# Side-chain replacements in a nanobody against a DUF4280 protein

The target is a DUF4280 domain-containing protein from Streptomycetaceae, possibly a single domain of it: MGRLVVHGAAVTCSFGQGGPVPLTVLREDATAQGGPIATVADAVPLVNIPSFGVCVSPENPAVNATLESLGVLTPQPCVPVVSGPWEPGSPTVLVAGVPALTDASMCGCVWEGEITIVTAGQVATEVAG

The starting nanobody, numbered sequentially like the target rather than by an antibody scheme, is: QVQLVESGGGLVQAGGSLRLSCAASGSTFSDLVMGWYRQAPGKQRDFLAVIYILGFTYYADSVKGRFTISRDNAKNTAYLQMNSLKVEDTAVYYCAAFDFNDPLTIYWGQGTQVTVSS

Every structure here is a prediction, and every statement about binding is computed from those structures, not measured.

## 1. Phe56→His/Pro103→Asp

In the starting binder, Phe56 of CDR2 rests on target Pro61 and Ala62, and Pro103 of CDR3 lies against target Gly53. The candidate ranks lower, so the start remains the running best. His56 keeps only target Pro61, and Asp103 finds no stable partner. Polar side chains probably suit these nonpolar spots poorly.

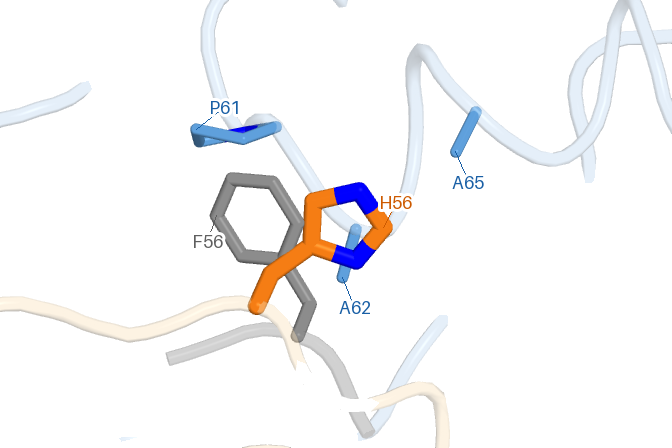
Phe56→His beside target Pro61, Ala62 and Ala65, with the old side chain gray, the new one orange and target residues blue. Only one of the repeated predictions is pictured each time, with dashes for its possible hydrogen bonds; some don't hold up in repeat predictions, and the text doesn't count them.

## 2. Tyr52→Asp/Leu54→Arg

Binder Tyr52 covers target Ala62, Pro77 and Val79, while its CDR2 neighbour Leu54 grazes target Gln76. This pair underperforms badly in silico, and no reliable complex is predicted. Trading a ring for a charge against a hydrophobic patch is a plausible cause, though Arg54 may contribute.

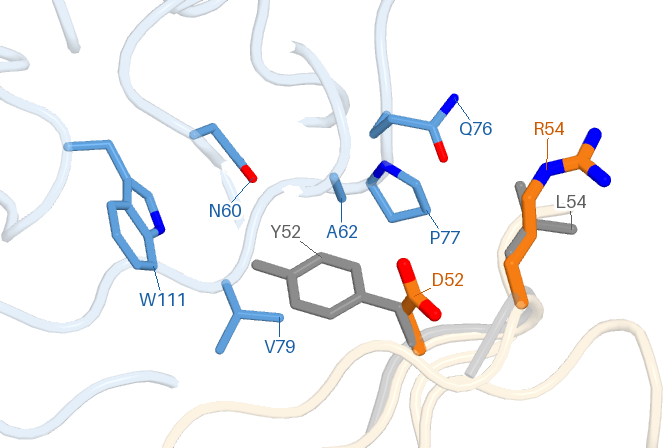
Tyr52→Asp/Leu54→Arg, overlaid on the earlier pose, near target Ala62, Gln76, Pro77 and Val79.

## 3. Phe56→Met/Ile106→Met

Binder Phe56 meets target Pro61 and Ala62, and Ile106 in CDR3 leans on target Leu46. The candidate ranks far lower, with its placement uncertain. Both methionines are hydrophobic, so shape or rigidity may matter as well as nonpolar character.

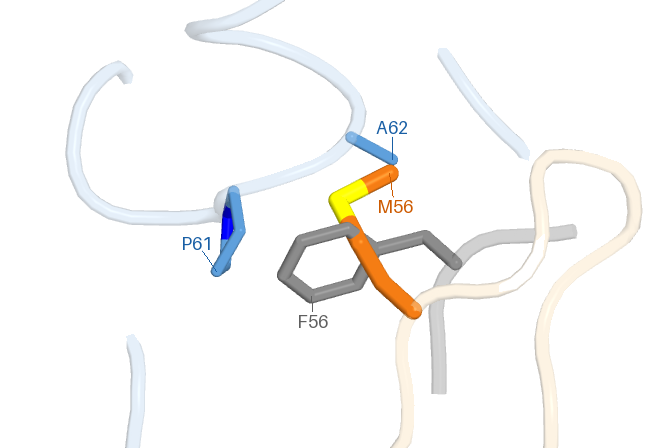
Phe56→Met with target Pro61 and Ala62.

## 4. Tyr52→Trp/Leu104→Pro

Binder Tyr52 sits on target Ala62, Pro77 and Val79, and Leu104 in CDR3 touches target Ser51. The modelled interaction gets much weaker. Trp52 exchanges target Pro77 for Trp111, Pro104 has no lasting contact, and binder Phe98 loses target Pro77 and Val79. Proline may distort CDR3, although the two replacements cannot be separated here.

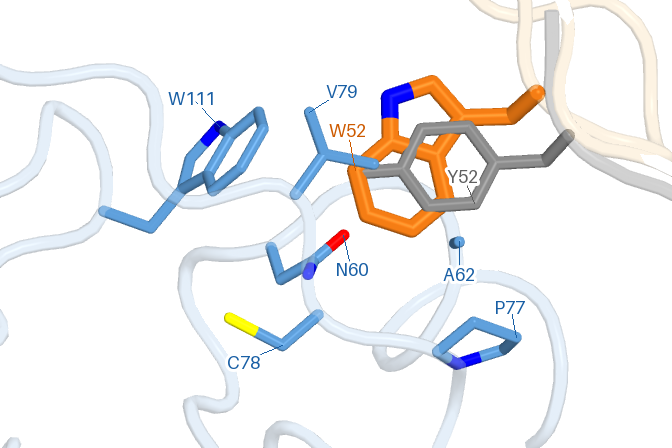
Tyr52→Trp among target Ala62, Pro77, Val79 and Trp111.

## 5. Leu104→Thr/Ile106→Tyr

The binder's Leu104 and Ile106 contact target Ser51 and Leu46, respectively. Replacing both ranks far lower. Tyr106 keeps target Leu46 and adds Pro50 and Ser51, while Thr104 disengages. The added contacts evidently do not compensate for a shorter residue at 104, a bulkier one at 106, or both.

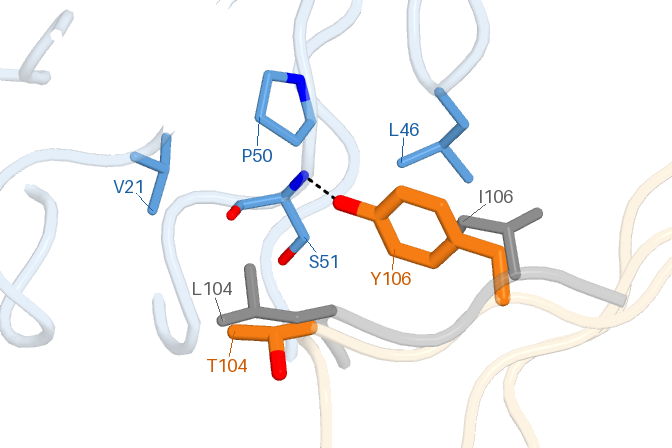
Leu104→Thr/Ile106→Tyr near target Leu46, Pro50 and Ser51.

## 6. Val50→Leu/Leu104→Asn

Binder Val50 in CDR2 just brushes target Val79, and Leu104 meets target Ser51. The candidate underperforms in silico. Leu50 remains marginal, Asn104 holds nothing consistently, and binder Val33, Gln44 and Phe47 each lose a contact. Position 104 may need a larger nonpolar group, or Leu50 may disturb its neighbours.

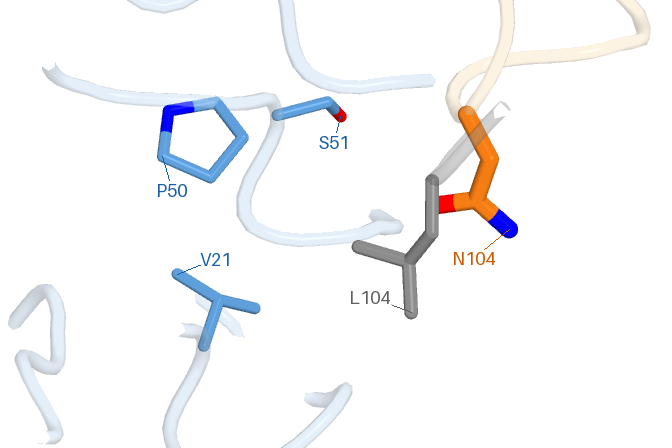
Leu104→Asn near target Val21, Pro50 and Ser51.

## 7. Pro103→Asn/Leu104→Trp

Binder Pro103 and Leu104 lie against target Gly53 and Ser51, respectively. The modelled interaction gets weaker. Trp104 reaches target Gly53 and Val54, but Asn103 has no regular contact, binder Tyr52 loses target Pro77, and binder Phe98 loses target Leu46. Any benefit from the ring seems outweighed by these losses.

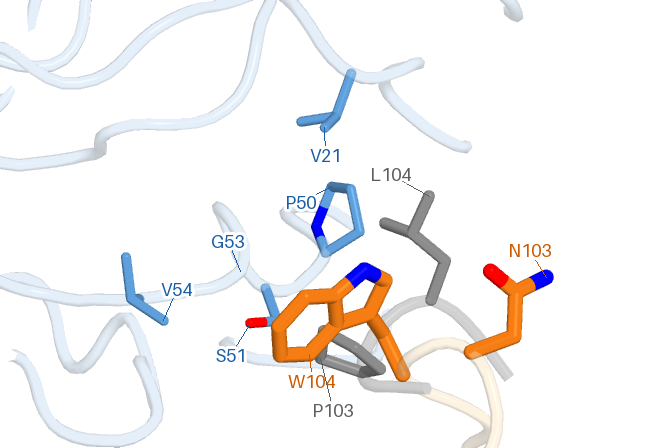
Pro103→Asn/Leu104→Trp beside target Ser51, Gly53 and Val54.

## 8. Ile53→Leu/Phe100→Thr

Binder Ile53 in CDR2 has no persistent target contact, and Phe100 in CDR3 rests on target Pro77. This candidate ranks higher and becomes the running best, carrying both replacements forward. Leu53 stays uninvolved, and Thr100 still meets target Pro77, so a ring appears unnecessary there. Binder Tyr37, Tyr52 and Pro103 pick up target Leu46, Gln76 and Val54, respectively, while two framework hydrogen bonds disappear. This mixed exchange does not clearly explain the gain.

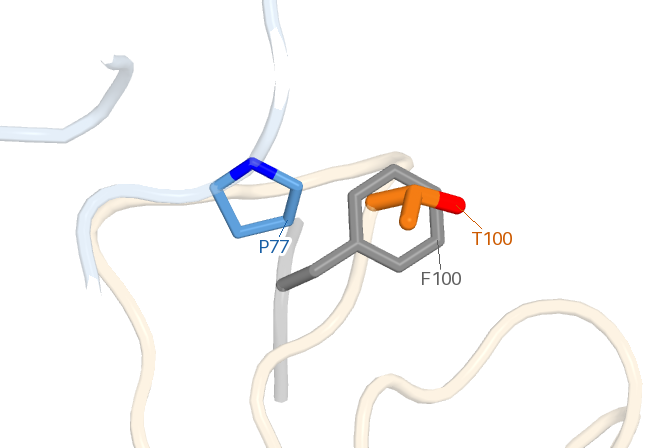
Phe100→Thr against target Pro77.

## 9. Leu54→His/Phe98→Tyr

In the running best, Leu54 skims target Ser69, and Phe98 in CDR3 lies on target Leu46 and Val79. The pair ranks far lower and yields no dependable binding geometry. The added hydroxyl may be unwelcome between hydrophobic residues, or His54 may unsettle CDR2.

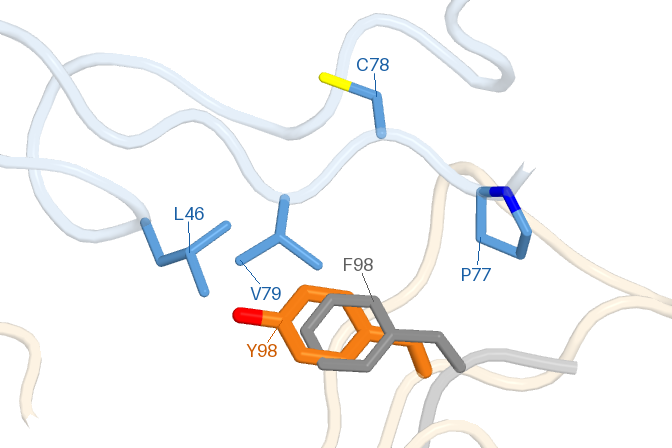
Phe98→Tyr among target Leu46, Pro77, Cys78 and Val79.

## 10. Phe56→Trp/Ile106→Tyr

Binder Phe56 spans target Pro61 and Ala62, and Ile106 touches target Leu46. With both enlarged, the modelled interaction gets much weaker. Trp56 retains only target Pro61, Tyr106 keeps only target Leu46, and binder Leu104 loses target Gly53. Tyr106 has now accompanied two large declines, suggesting a poor fit.

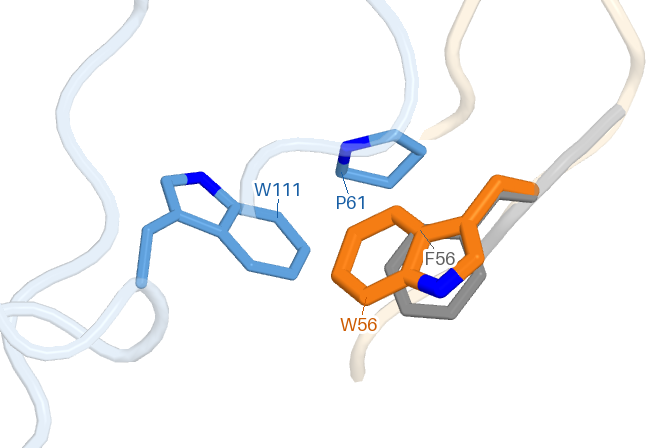
Phe56→Trp near target Pro61 and Trp111, with the old binder overlaid on the new pose.

## 11. Tyr58→Pro/Phe98→Trp

Binder Tyr58 in CDR2 contacts target Val81, Val110 and Trp111, while Phe98 bridges target Leu46 and Val79. The candidate underperforms severely in silico, without a trustworthy pose. Proline removes a broad aromatic surface and a backbone hydrogen-bond donor, and tryptophan may crowd position 98. Either could account for the decline.

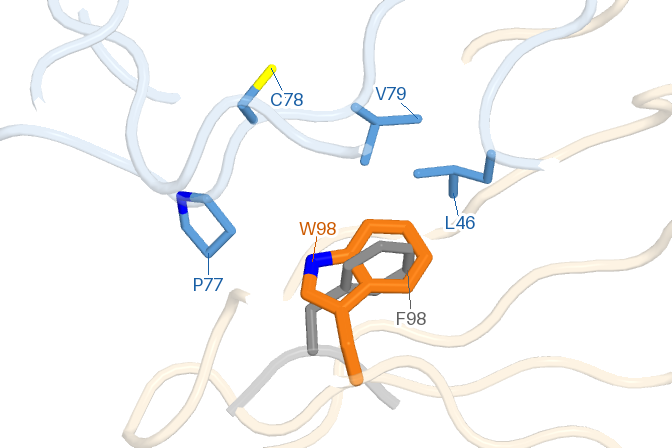
Phe98→Trp beside target Leu46, Pro77, Cys78 and Val79.

## 12. Leu54→Phe/Tyr58→Trp

Binder Leu54 lightly touches target Ser69, and Tyr58 nestles against target Val81, Val110 and Trp111. The result ranks far lower, and the prediction cannot place the binder with confidence. Position 58 may need tyrosine's particular shape. However, every candidate altering Leu54 has also lost its pose, so that peripheral residue may matter.

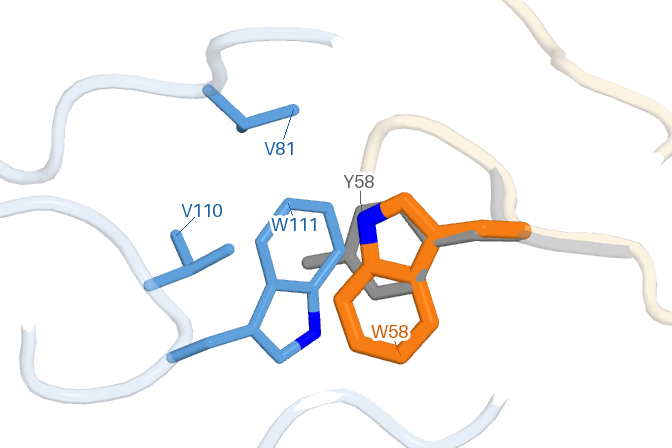
Tyr58→Trp, superposed on the earlier pose, with target Val81, Val110 and Trp111.

## 13. Tyr52→Trp/Phe98→Leu

Binder Tyr52 now contacts target Ala62 and Gln76, and Phe98 contacts target Leu46 and Val79. The candidate ranks about level with the running best, which is retained. Trp52 covers target Ala62, Pro77, Val79 and Trp111 and hydrogen-bonds to the Pro77 backbone. Leu98 shifts to target Ser51, while binder Pro103 and Leu104 each lose a contact. Gains and losses may cancel. Since Trp52 is tolerated here, Pro104 looks the likelier liability in candidate 4.

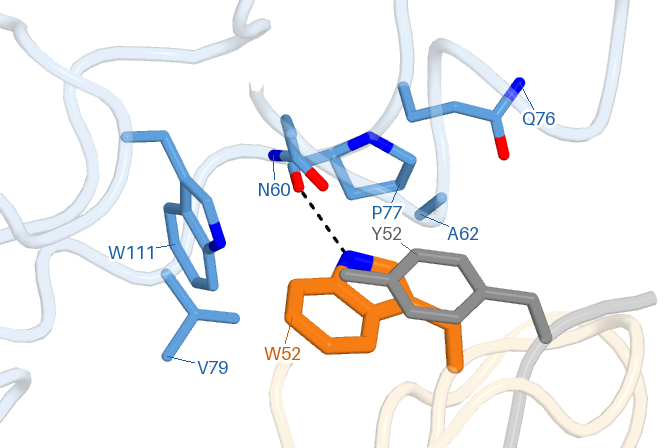
Tyr52→Trp with target Ala62, Pro77, Val79 and Trp111.

## 14. Phe56→Leu/Ile106→Arg

The binder's Phe56 lies over target Pro61 and Ala62, and Ile106 adjoins target Leu46. This combination ranks far lower, leaving the binder's position unresolved. A long, charged arginine probably substitutes poorly for isoleucine against a leucine, although Leu56 may share responsibility.

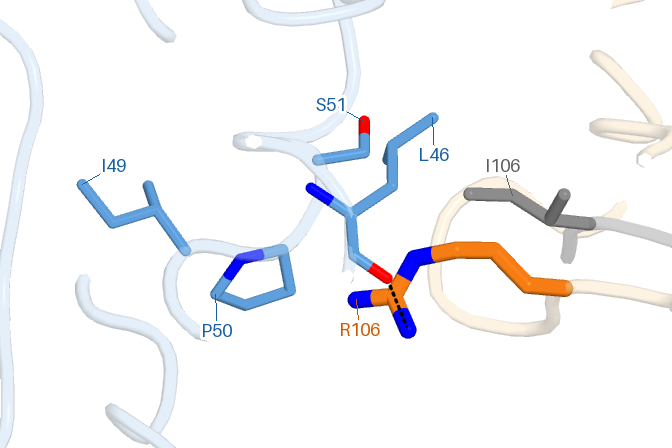
Ile106→Arg near target Leu46, Ile49, Pro50 and Ser51.

## 15. Tyr52→His/Phe98→Trp

Binder Tyr52 touches target Ala62 and Gln76, and Phe98 touches target Leu46 and Val79. The candidate falls far behind in silico, and no convincing complex emerges. All three attempts to enlarge residue 98 have ended this way, hinting at limited room. His52 also offers less nonpolar surface than tyrosine.

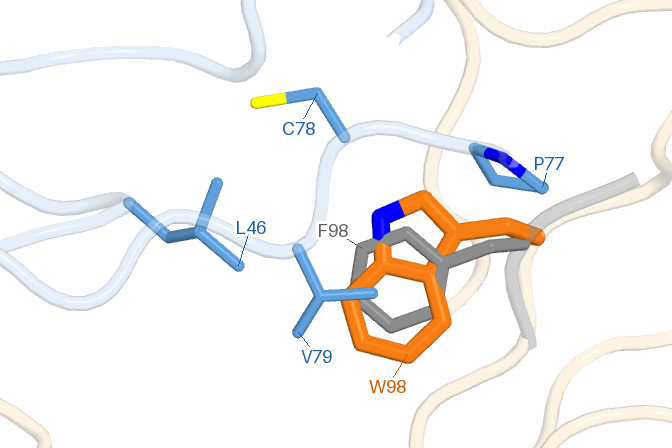
Phe98→Trp, laid over the earlier pose, near target Leu46, Pro77 and Val79.

## 16. Tyr52→Phe/Thr100→Ile

Binder Tyr52 meets target Ala62 and Gln76, and Thr100 meets target Pro77. The modelled interaction is essentially unchanged, and the running best stands. Phe52 contacts target Ala62, Val79 and Trp111, and Ile100 stays on target Pro77. Neither of the removed hydroxyls appears essential.

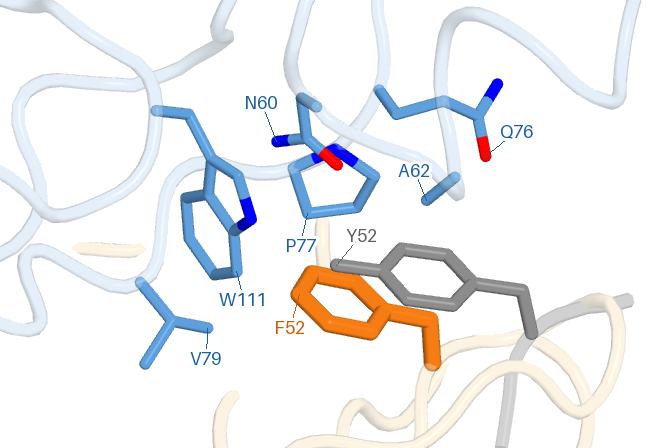
Tyr52→Phe among target Ala62, Gln76, Val79 and Trp111.

## 17. Phe98→Leu/Pro103→Tyr

Binder Phe98 rests on target Leu46 and Val79, and Pro103 on target Gly53 and Val54. The pair outperforms the running best in silico and takes its place. Leu98 touches target Ser51, Tyr103 covers target Ser51 and Gly53, and binder Tyr37 regains its hydrogen bond to the backbone of target Pro45. That bond also returned in candidates 13 and 16 without a gain. A ring lying over the exposed glycine backbone is therefore a more appealing explanation, though Tyr103 is never tested alone.

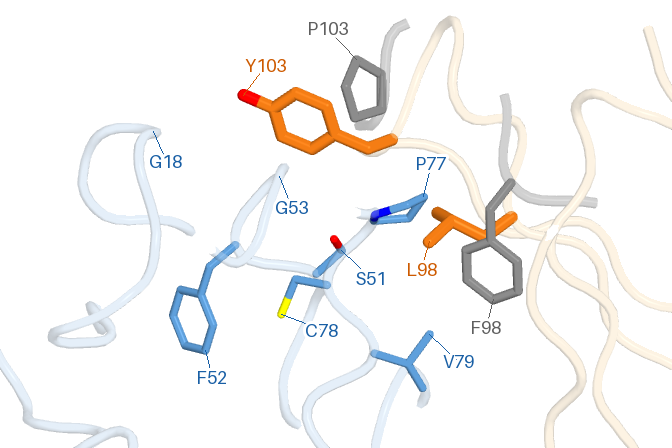
Phe98→Leu/Pro103→Tyr near target Ser51, Gly53, Pro77 and Val79.

## 18. Phe56→Pro/Leu104→Phe

Binder Phe56 contacts target Pro61 and Ala62, while Leu104 now only grazes target Val21. The modelled interaction gets stronger, and both replacements are kept. Pro56 preserves both contacts, unlike His56 or Trp56, and may stiffen CDR2. Phe104 spreads across target Gly53, Val54 and Pro77 as binder Tyr103 loses its contacts, and binder Leu98 reaches target Leu46. The new ring plausibly joins two target loops, but the credit cannot be divided between the replacements.

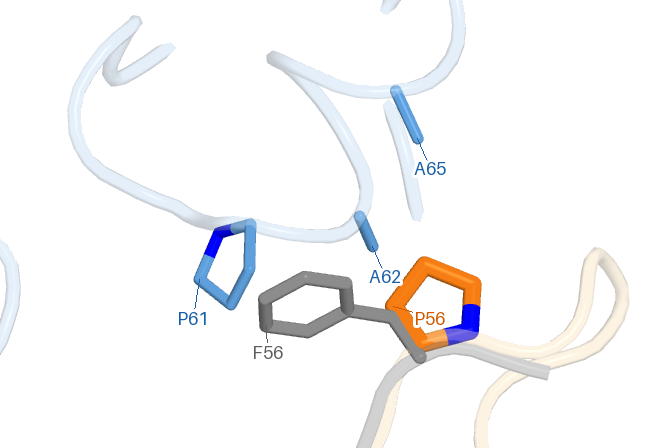
Phe56→Pro beside target Pro61, Ala62 and Ala65.

## What this target wants from a binder

Candidate 18 is the best overall, ranking far higher than the start with a confidently predicted interface. It carries Ile53→Leu/Phe56→Pro/Phe98→Leu/Thr100→Ile's predecessor Thr100 aside, six replacements in all: Ile53→Leu/Phe56→Pro/Phe98→Leu/Phe100→Thr/Pro103→Tyr/Leu104→Phe.

Its sequence is: QVQLVESGGGLVQAGGSLRLSCAASGSTFSDLVMGWYRQAPGKQRDFLAVIYLLGPTYYADSVKGRFTISRDNAKNTAYLQMNSLKVEDTAVYYCAALDTNDYFTIYWGQGTQVTVSS

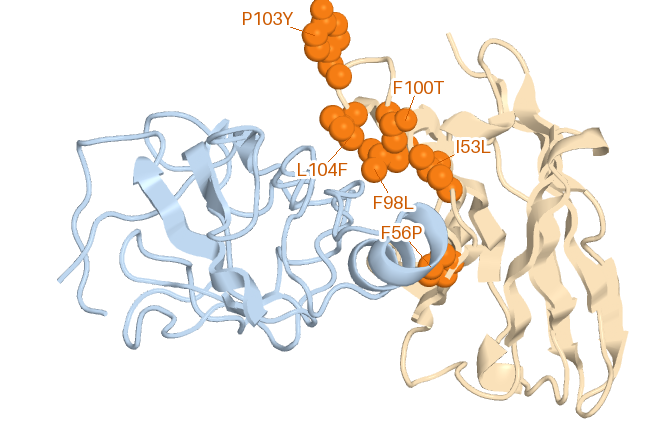
The final complex, with the target pale blue, the binder pale orange and side chains that differ from the start as orange spheres.

The predictions favor closely fitted, mostly nonpolar contacts with the target's loops. The binder's framework residues Tyr37, Gln44, Arg45, Phe47 and Trp108, never varied here, engage mainly target Val44, Pro45 and Val47. Binder Tyr37 and Gln44 also hydrogen-bond to the target backbone.

In CDR2, the predictions favor a large aromatic at 52 against target Ala62 and Val79, and tyrosine at 58 against target Val81, Val110 and Trp111. At 56, proline or phenylalanine covers both target Pro61 and Ala62.

In CDR3, they favor leucine at 98, or at most phenylalanine, and isoleucine at 106, both against target Leu46. A modest branched residue at 100 suffices for target Pro77, which binder Val33 also touches. An aromatic over target Gly53 appears useful, ideally Phe104, though Trp104 paired with Asn103 ranks lower.

The predictions disfavor aspartate or histidine at binder position 52, larger rings at 98, small polar residues at 103 and 104, proline at 104, and every replacement tried at 54, 58 and 106. Because all replacements came in pairs, these single-position preferences remain inferences.